# An antibody Fv against the Toprim domain of the phage P4 primase

The target was the Toprim domain of the putative P4-specific DNA primase from Enterobacteria phage P4.

Target sequence: KRLWIAEGYATALTVHHLTGETVMVALSSVNLLSLASLARQKHPACQIVLAADRDLSGDGQKKAAAAADACEGVVALPPVFGDWNDAFT

Starting antibody: VH: QLQLQESGPGLVKPSETLTLTCTVSGGSIDFNRYAWVWIRQPPGKGLEWIGHIFFLGLTDYNPSLKSRVTVSVDTSKNQFSLKLNSVAATDTALYYCARGKLSGLSISFEIWGQGTLVTVSS VL: QSALTQPASVSGSPGQSITISCTGTSSDIGGYDYVSWYQQHPGKAPELMIYKVSKRPSGVSDRFSGSKSGNTASLTISGLQAEDEADYYCSSSAYTGTVVFGGGTKLTVL

Modelled complex:
């Protein structure tokens, strides 16, 4: 079973449309780590995936990586530079 | 015990397509925190990551090779494959398949095949 | 993408400690904790020795340790033994989803 976490609603909707899977929304980057920790606490056996942007700044990736480390999860990036919505719309 | 074995031609002519297959035994190709990886090493030189495939068919490739490379998986045969188009002498290398463990943005290559030498020569 | 920089060779005597460096940038080693180290004996496939900067897989001797400071990661081998003679490669995942290796370091045990 897989559970996704996204920072913003647009990314969450795109990932849900692509996968049909549950996506939790943090609403800001500062909430990612605490939401990821809570998600693992409530779902000890799930694969937890952080849907992050693929950008040149690296800021979103860094915050998503920290959240993934806190929940023993992974980070998934869209196949091209940009956010998940940019890649699939 | 999971094992990986590369197979394919040892000699390929320039401009042709190189296709290699990695057969997985002692376990199944699993995408839960794993990626399936190709790495190469030219004779006497260092390691070069080629690319990998992971959950949902997602792939990441070395930018220097991206225009020529495809990694694919056939779960029914428990195999994954590398296709490298338009090969040149500089593609002569020992080619390894590997299983990578994903954690955050990190990938570490835990289990390696023995490697198969591919020479590009007319 | 920038390659990671390693010294071409390092040597030491049995029982000594040696350190192999791996220098990248703020976009990989400096910004993130996803450095791995691999040992490769002649004619053999590489073997994972260290991941996520400082973690050892099960079965790897605690003589091997890893660290980083700024843009430079280090592999330290204490109590050097003859079988440690091998090539050593660092790698890092970049924030862009790519993987880069260092050029490799030949360790000679004198």

Numbering is sequential along each chain, and antibody residues are marked heavy or light. All structures were models, and every binding effect was predicted from them, not measured.

The target site combined a nonpolar patch (W4, V49, V74, A76), an exposed strand edge (G73 to V75), a helix (Q61 to D69) and a loop carrying R54. Initially, CDR-H2 covered the patch, CDR-H3 paired with the strand, and the light chain met the helix and loop. Each trial was compared with the reference, the best design up to that point.

## Trial 1: light Y95L

Light Y95L, in CDR-L3, was predicted to be tolerated, without displacing the reference. Leucine gave up the tyrosine's hydrogen bond to the target L56 backbone, but lay against target G58 and K62 and kept the main-chain bond to Q61. The hydroxyl therefore seemed dispensable.

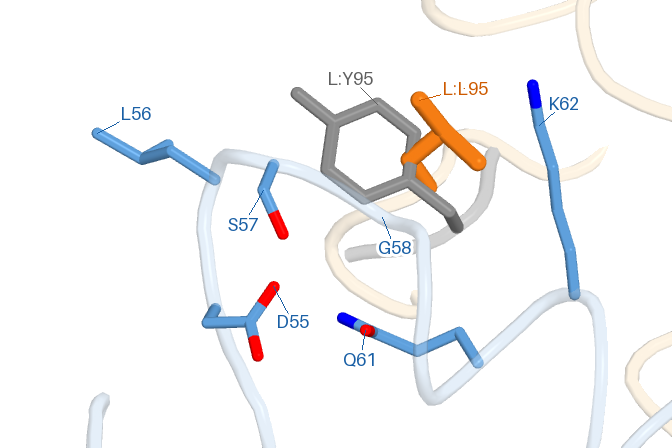
Light Y95L near target L56, G58, Q61 and K62, with the old side chain gray, the new one orange and target residues blue. Only one of the repeated predictions is pictured each time, with dashes for its possible hydrogen bonds; a bond that most other predictions lack is treated as absent in the text.

## Trial 2: heavy L56P/L105V

Heavy L56P/L105V was predicted to be severely damaging and was dropped. In CDR-H2, proline lost the leucine's contact with target W4. In CDR-H3, the shorter valine still reached target A65 and V75 but not Q61 or L77, and neighboring heavy G104 lost its backbone bond to target G73. Either mutation could have been responsible.

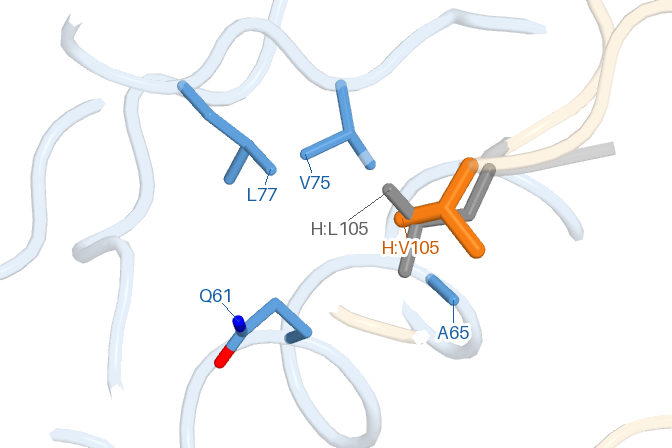
Heavy L105V with target Q61, A65, V75 and L77.

## Trial 3: heavy R33N/D60N

Heavy R33N/D60N was predicted to strengthen binding and became the reference. The CDR-H1 arginine had bonded to the target E72 backbone but sat near the like charge of target R40. Asparagine instead hydrogen-bonded to target Q47 and touched V74. In CDR-H2, heavy D60N gave up a salt bridge to target R54. Relief of repulsion may have outweighed that loss, although neither mutation was tested alone.

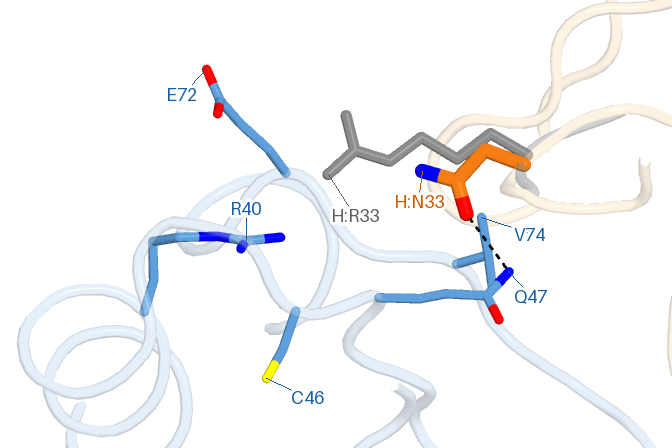
Heavy R33N with target R40, Q47, E72 and V74.

## Trial 4: heavy F55L

The predicted effect of heavy F55L, in CDR-H2, was positive, and it was carried forward. Phenylalanine had spread across target W4, Q47, V49, V74 and A76, whereas leucine kept only W4. However, heavy F54, L102 and L105 gained contacts with target A76, V74 and A65, respectively. The smaller side chain may have let the surrounding loops settle more comfortably.

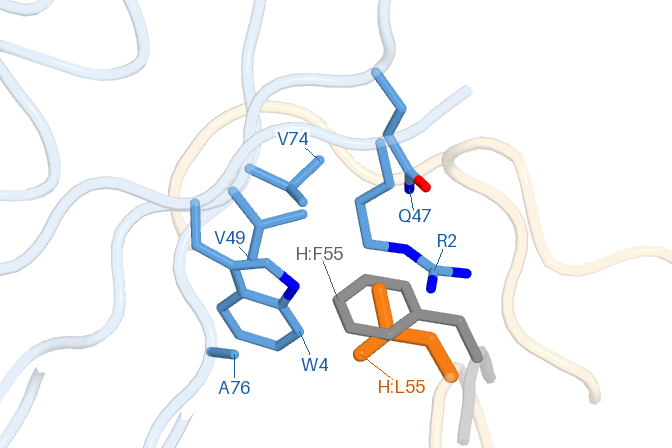
Heavy F55L with target W4, Q47, V49, V74 and A76.

## Trial 5: heavy L55G

Heavy L55G made the antibody far less likely to bind, by the model, so leucine stayed. Glycine lost the contact with target W4, and heavy F54 and L58 came away from target A76 and W84. Removing the side chain probably left nonpolar surface uncovered and loosened CDR-H2.

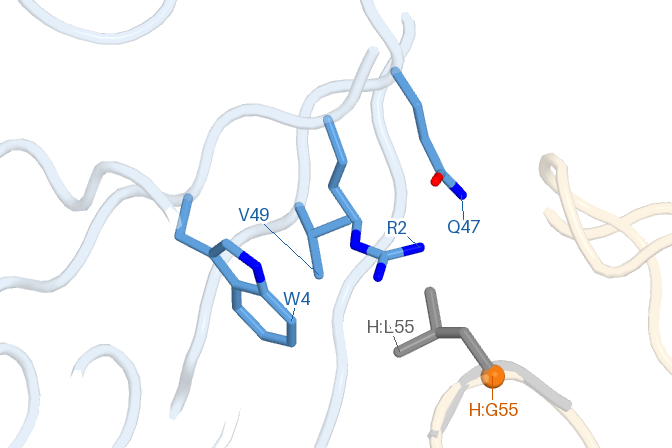
Heavy L55G with target R2, W4, Q47 and V49.

## Trial 6: heavy G57L/L102R

Heavy G57L/L102R was predicted to weaken binding slightly and was not kept. Position 57 of CDR-H2 had no stable target contact with either residue. In CDR-H3, arginine exchanged the leucine's packing against target V74 for a hydrogen bond to the V75 backbone. That bond may not have repaid the cost of bringing a charge near nonpolar surface, but its effect was not isolated.

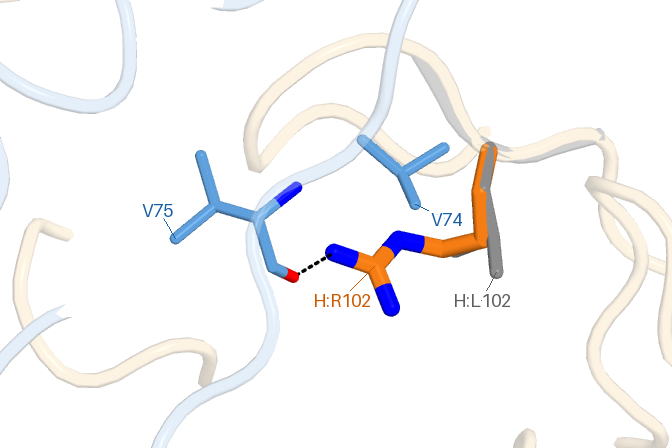
Heavy L102R with target V74 and V75.

## Trial 7: heavy S108A

The predicted effect of heavy S108A was neutral, leaving the reference unchanged. Neither serine nor alanine at this CDR-H3 position engaged the target consistently, and the contact shifts elsewhere apparently balanced out.

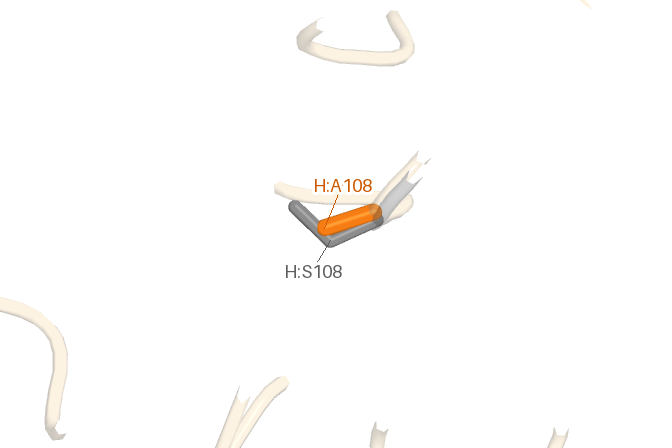
Heavy S108A, with no target residue near enough to be drawn.

## Trial 8: light Y95Q

Light Y95Q was predicted to be tolerated, but offered no gain and was not adopted. Glutamine only grazed target L56, G58 and Q61, where tyrosine had packed and hydrogen-bonded. Together with the leucine variant, this suggested that the tyrosine's extensive contacts brought little net benefit.

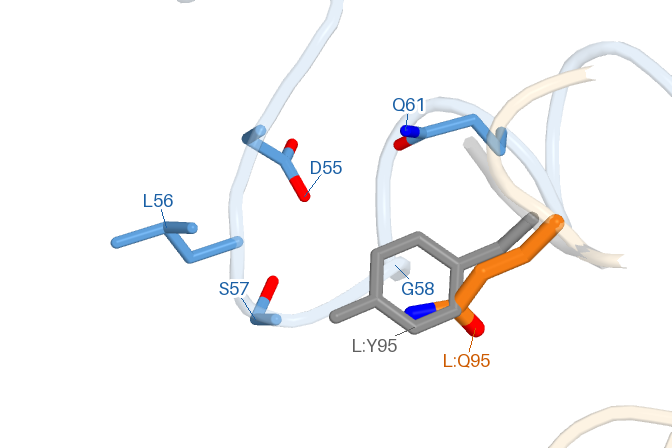
Light Y95Q with target L56, S57, G58 and Q61.

## Trial 9: heavy L102R/light T96D

Heavy L102R/light T96D was predicted to be damaging and was set aside. Arginine again traded packing on target V74 for a bond to the V75 backbone. The CDR-L3 aspartate kept the threonine's main-chain bond to target R54 without forming a salt bridge. Heavy N33 also lost its contacts, and light K52 its salt bridge to target D69. The cost could not be assigned to either mutation alone.

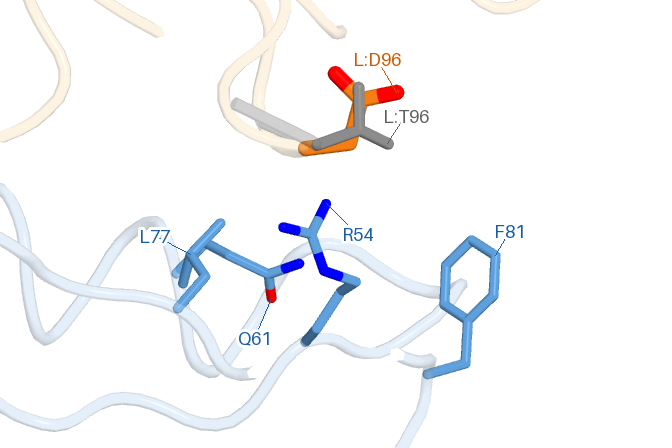
Light T96D with target R54, Q61, L77 and F81.

## Trial 10: heavy L102I

With heavy L102I, the predicted effect was negative, and the reference stood. Isoleucine touched target V74 as leucine had, while light Y32 lost contact with target A65. Branching nearer the backbone may have suited CDR-H3 less well, but the contacts gave no clear explanation.

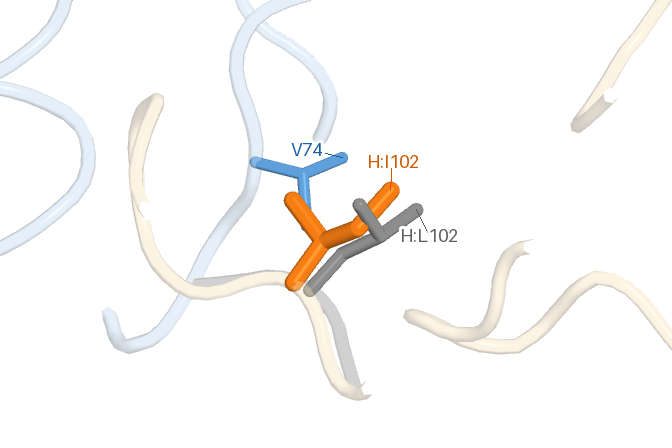
Heavy L102I beside target V74.

## Trial 11: heavy L105N

Heavy L105N was predicted to weaken binding greatly and was discarded. Leucine had nestled between helix and strand, against target Q61, A65, V75 and L77. Asparagine merely brushed target A65, D69 and V75. Although similar in size, its polar amide was probably a poor match for this largely nonpolar recess.

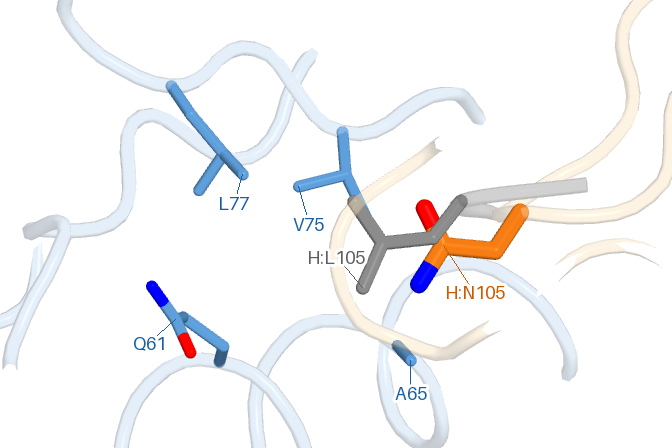
Heavy L105N with target Q61, A65, V75 and L77.

## Trial 12: heavy G104S/light T96G

By the model, heavy G104S/light T96G was much less likely to bind, and neither mutation was kept. The CDR-H3 serine preserved the backbone pairing with target G73 and V75, bonded to the A65 backbone and pressed against A68 and D69. Light G96 retained the bond to target R54 and added one to Q61. Yet heavy N33 and F54 lost target contacts. Crowding by serine or a looser CDR-L3 might explain the result.

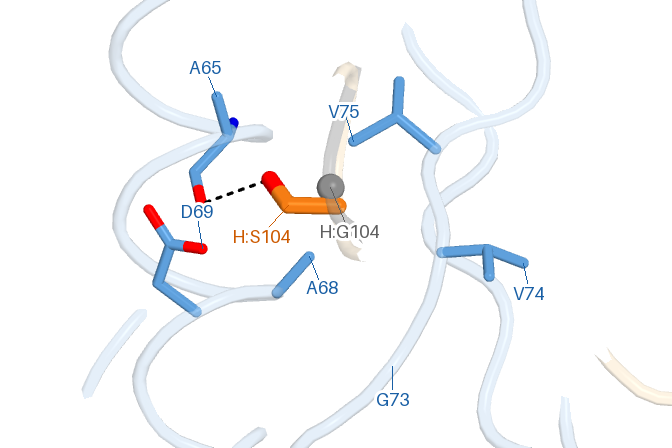
Heavy G104S with target A65, A68, D69, G73 and V75.

## Trial 13: heavy N60Q

Heavy N60Q was predicted to be slightly advantageous and became the reference. By this stage, the CDR-H2 asparagine hydrogen-bonded to target R54. Glutamine kept that bond and also reached the target P78 backbone, plausibly because of its extra methylene group.

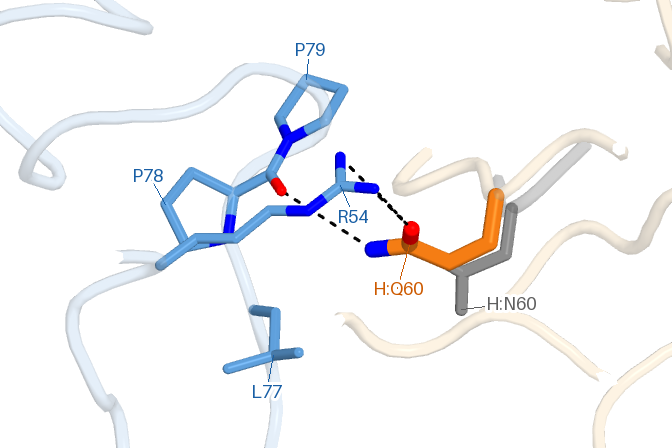
Heavy N60Q with target R54, L77, P78 and P79.

## Trial 14: heavy Q60E

Heavy Q60E was predicted to strengthen binding slightly and was carried forward. Glutamate lost the bond to target P78 but formed a salt bridge with R54, and heavy K66 no longer sat close to that arginine's like charge. With side-chain length unchanged, better charge matching was the likely cause.

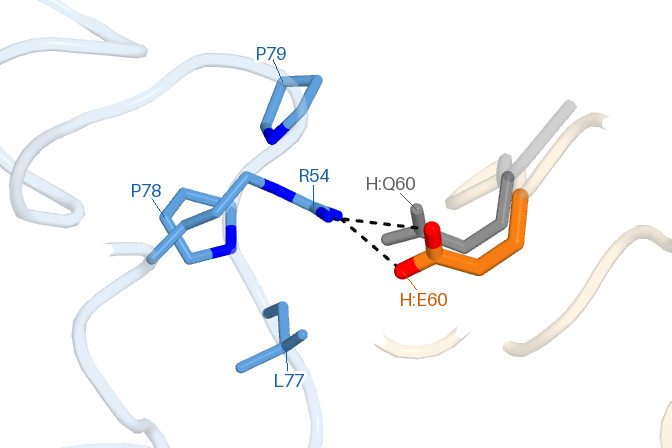
Heavy Q60E with target R54, L77, P78 and P79.

## Trial 15: heavy L55F

The reversion heavy L55F was predicted to be damaging, so leucine remained. Leucine had touched target R2 and W4, while phenylalanine covered W4, Q47, V49 and V74. Meanwhile, heavy F54 lost target V74, and heavy L56 lost target T19 and W84. As in trial 4, the ring seemed to gain contacts at its neighbors' expense.

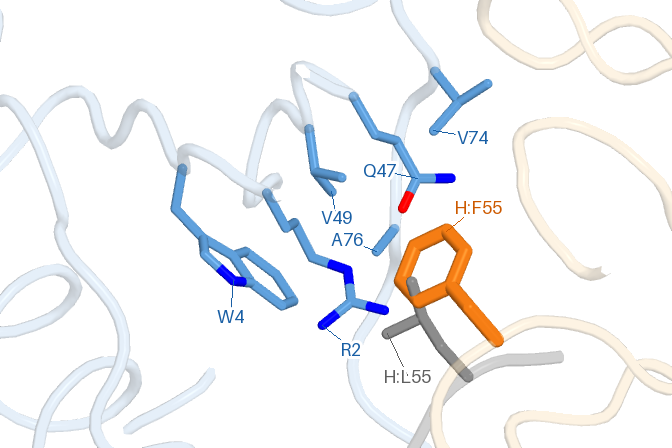
Heavy L55F with target R2, W4, Q47, V49 and V74.

## The final design: heavy R33N/F55L/D60E

The best design came from trial 14. It was predicted to bind far better than the starting antibody, and its interface was modelled with confidence.

Final sequence: VH: QLQLQESGPGLVKPSETLTLTCTVSGGSIDFNNYAWVWIRQPPGKGLEWIGHIFLLGLTEYNPSLKSRVTVSVDTSKNQFSLKLNSVAATDTALYYCARGKLSGLSISFEIWGQGTLVTVSS VL: QSALTQPASVSGSPGQSITISCTGTSSDIGGYDYVSWYQQHPGKAPELMIYKVSKRPSGVSDRFSGSKSGNTASLTISGLQAEDEADYYCSSSAYTGTVVFGGGTKLTVL

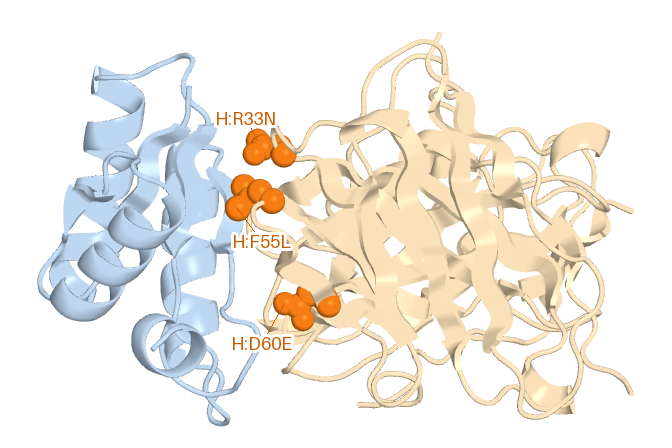
The final complex, with the target pale blue, the antibody pale orange and the side chains changed by heavy R33N/F55L/D60E as orange spheres.

## What this target wants from a binder

The predictions favored a nonpolar interface built around backbone pairing. In CDR-H3, heavy G104 paired with target G73 and V75, heavy L105 filled the adjoining recess, and heavy L102 covered target V74. In CDR-H2, heavy position 55 did best with leucine against target W4, while heavy F54, L56 and L58 extended the packing toward target V74 and W84.

At the edges, the predictions favored neutral asparagine at heavy 33 and, by a small margin, glutamate at heavy 60 opposite target R54. Light 95 and heavy 108 tolerated the replacements tried.

They disfavored glycine or phenylalanine at heavy 55, isoleucine at heavy 102 and polar asparagine at heavy 105. Heavy L56P, L102R, G104S and L105V also warranted caution, although they were tested only alongside other mutations. Throughout, a residue's fit with its neighbors seemed a better guide to predicted binding than the extent of its own contacts.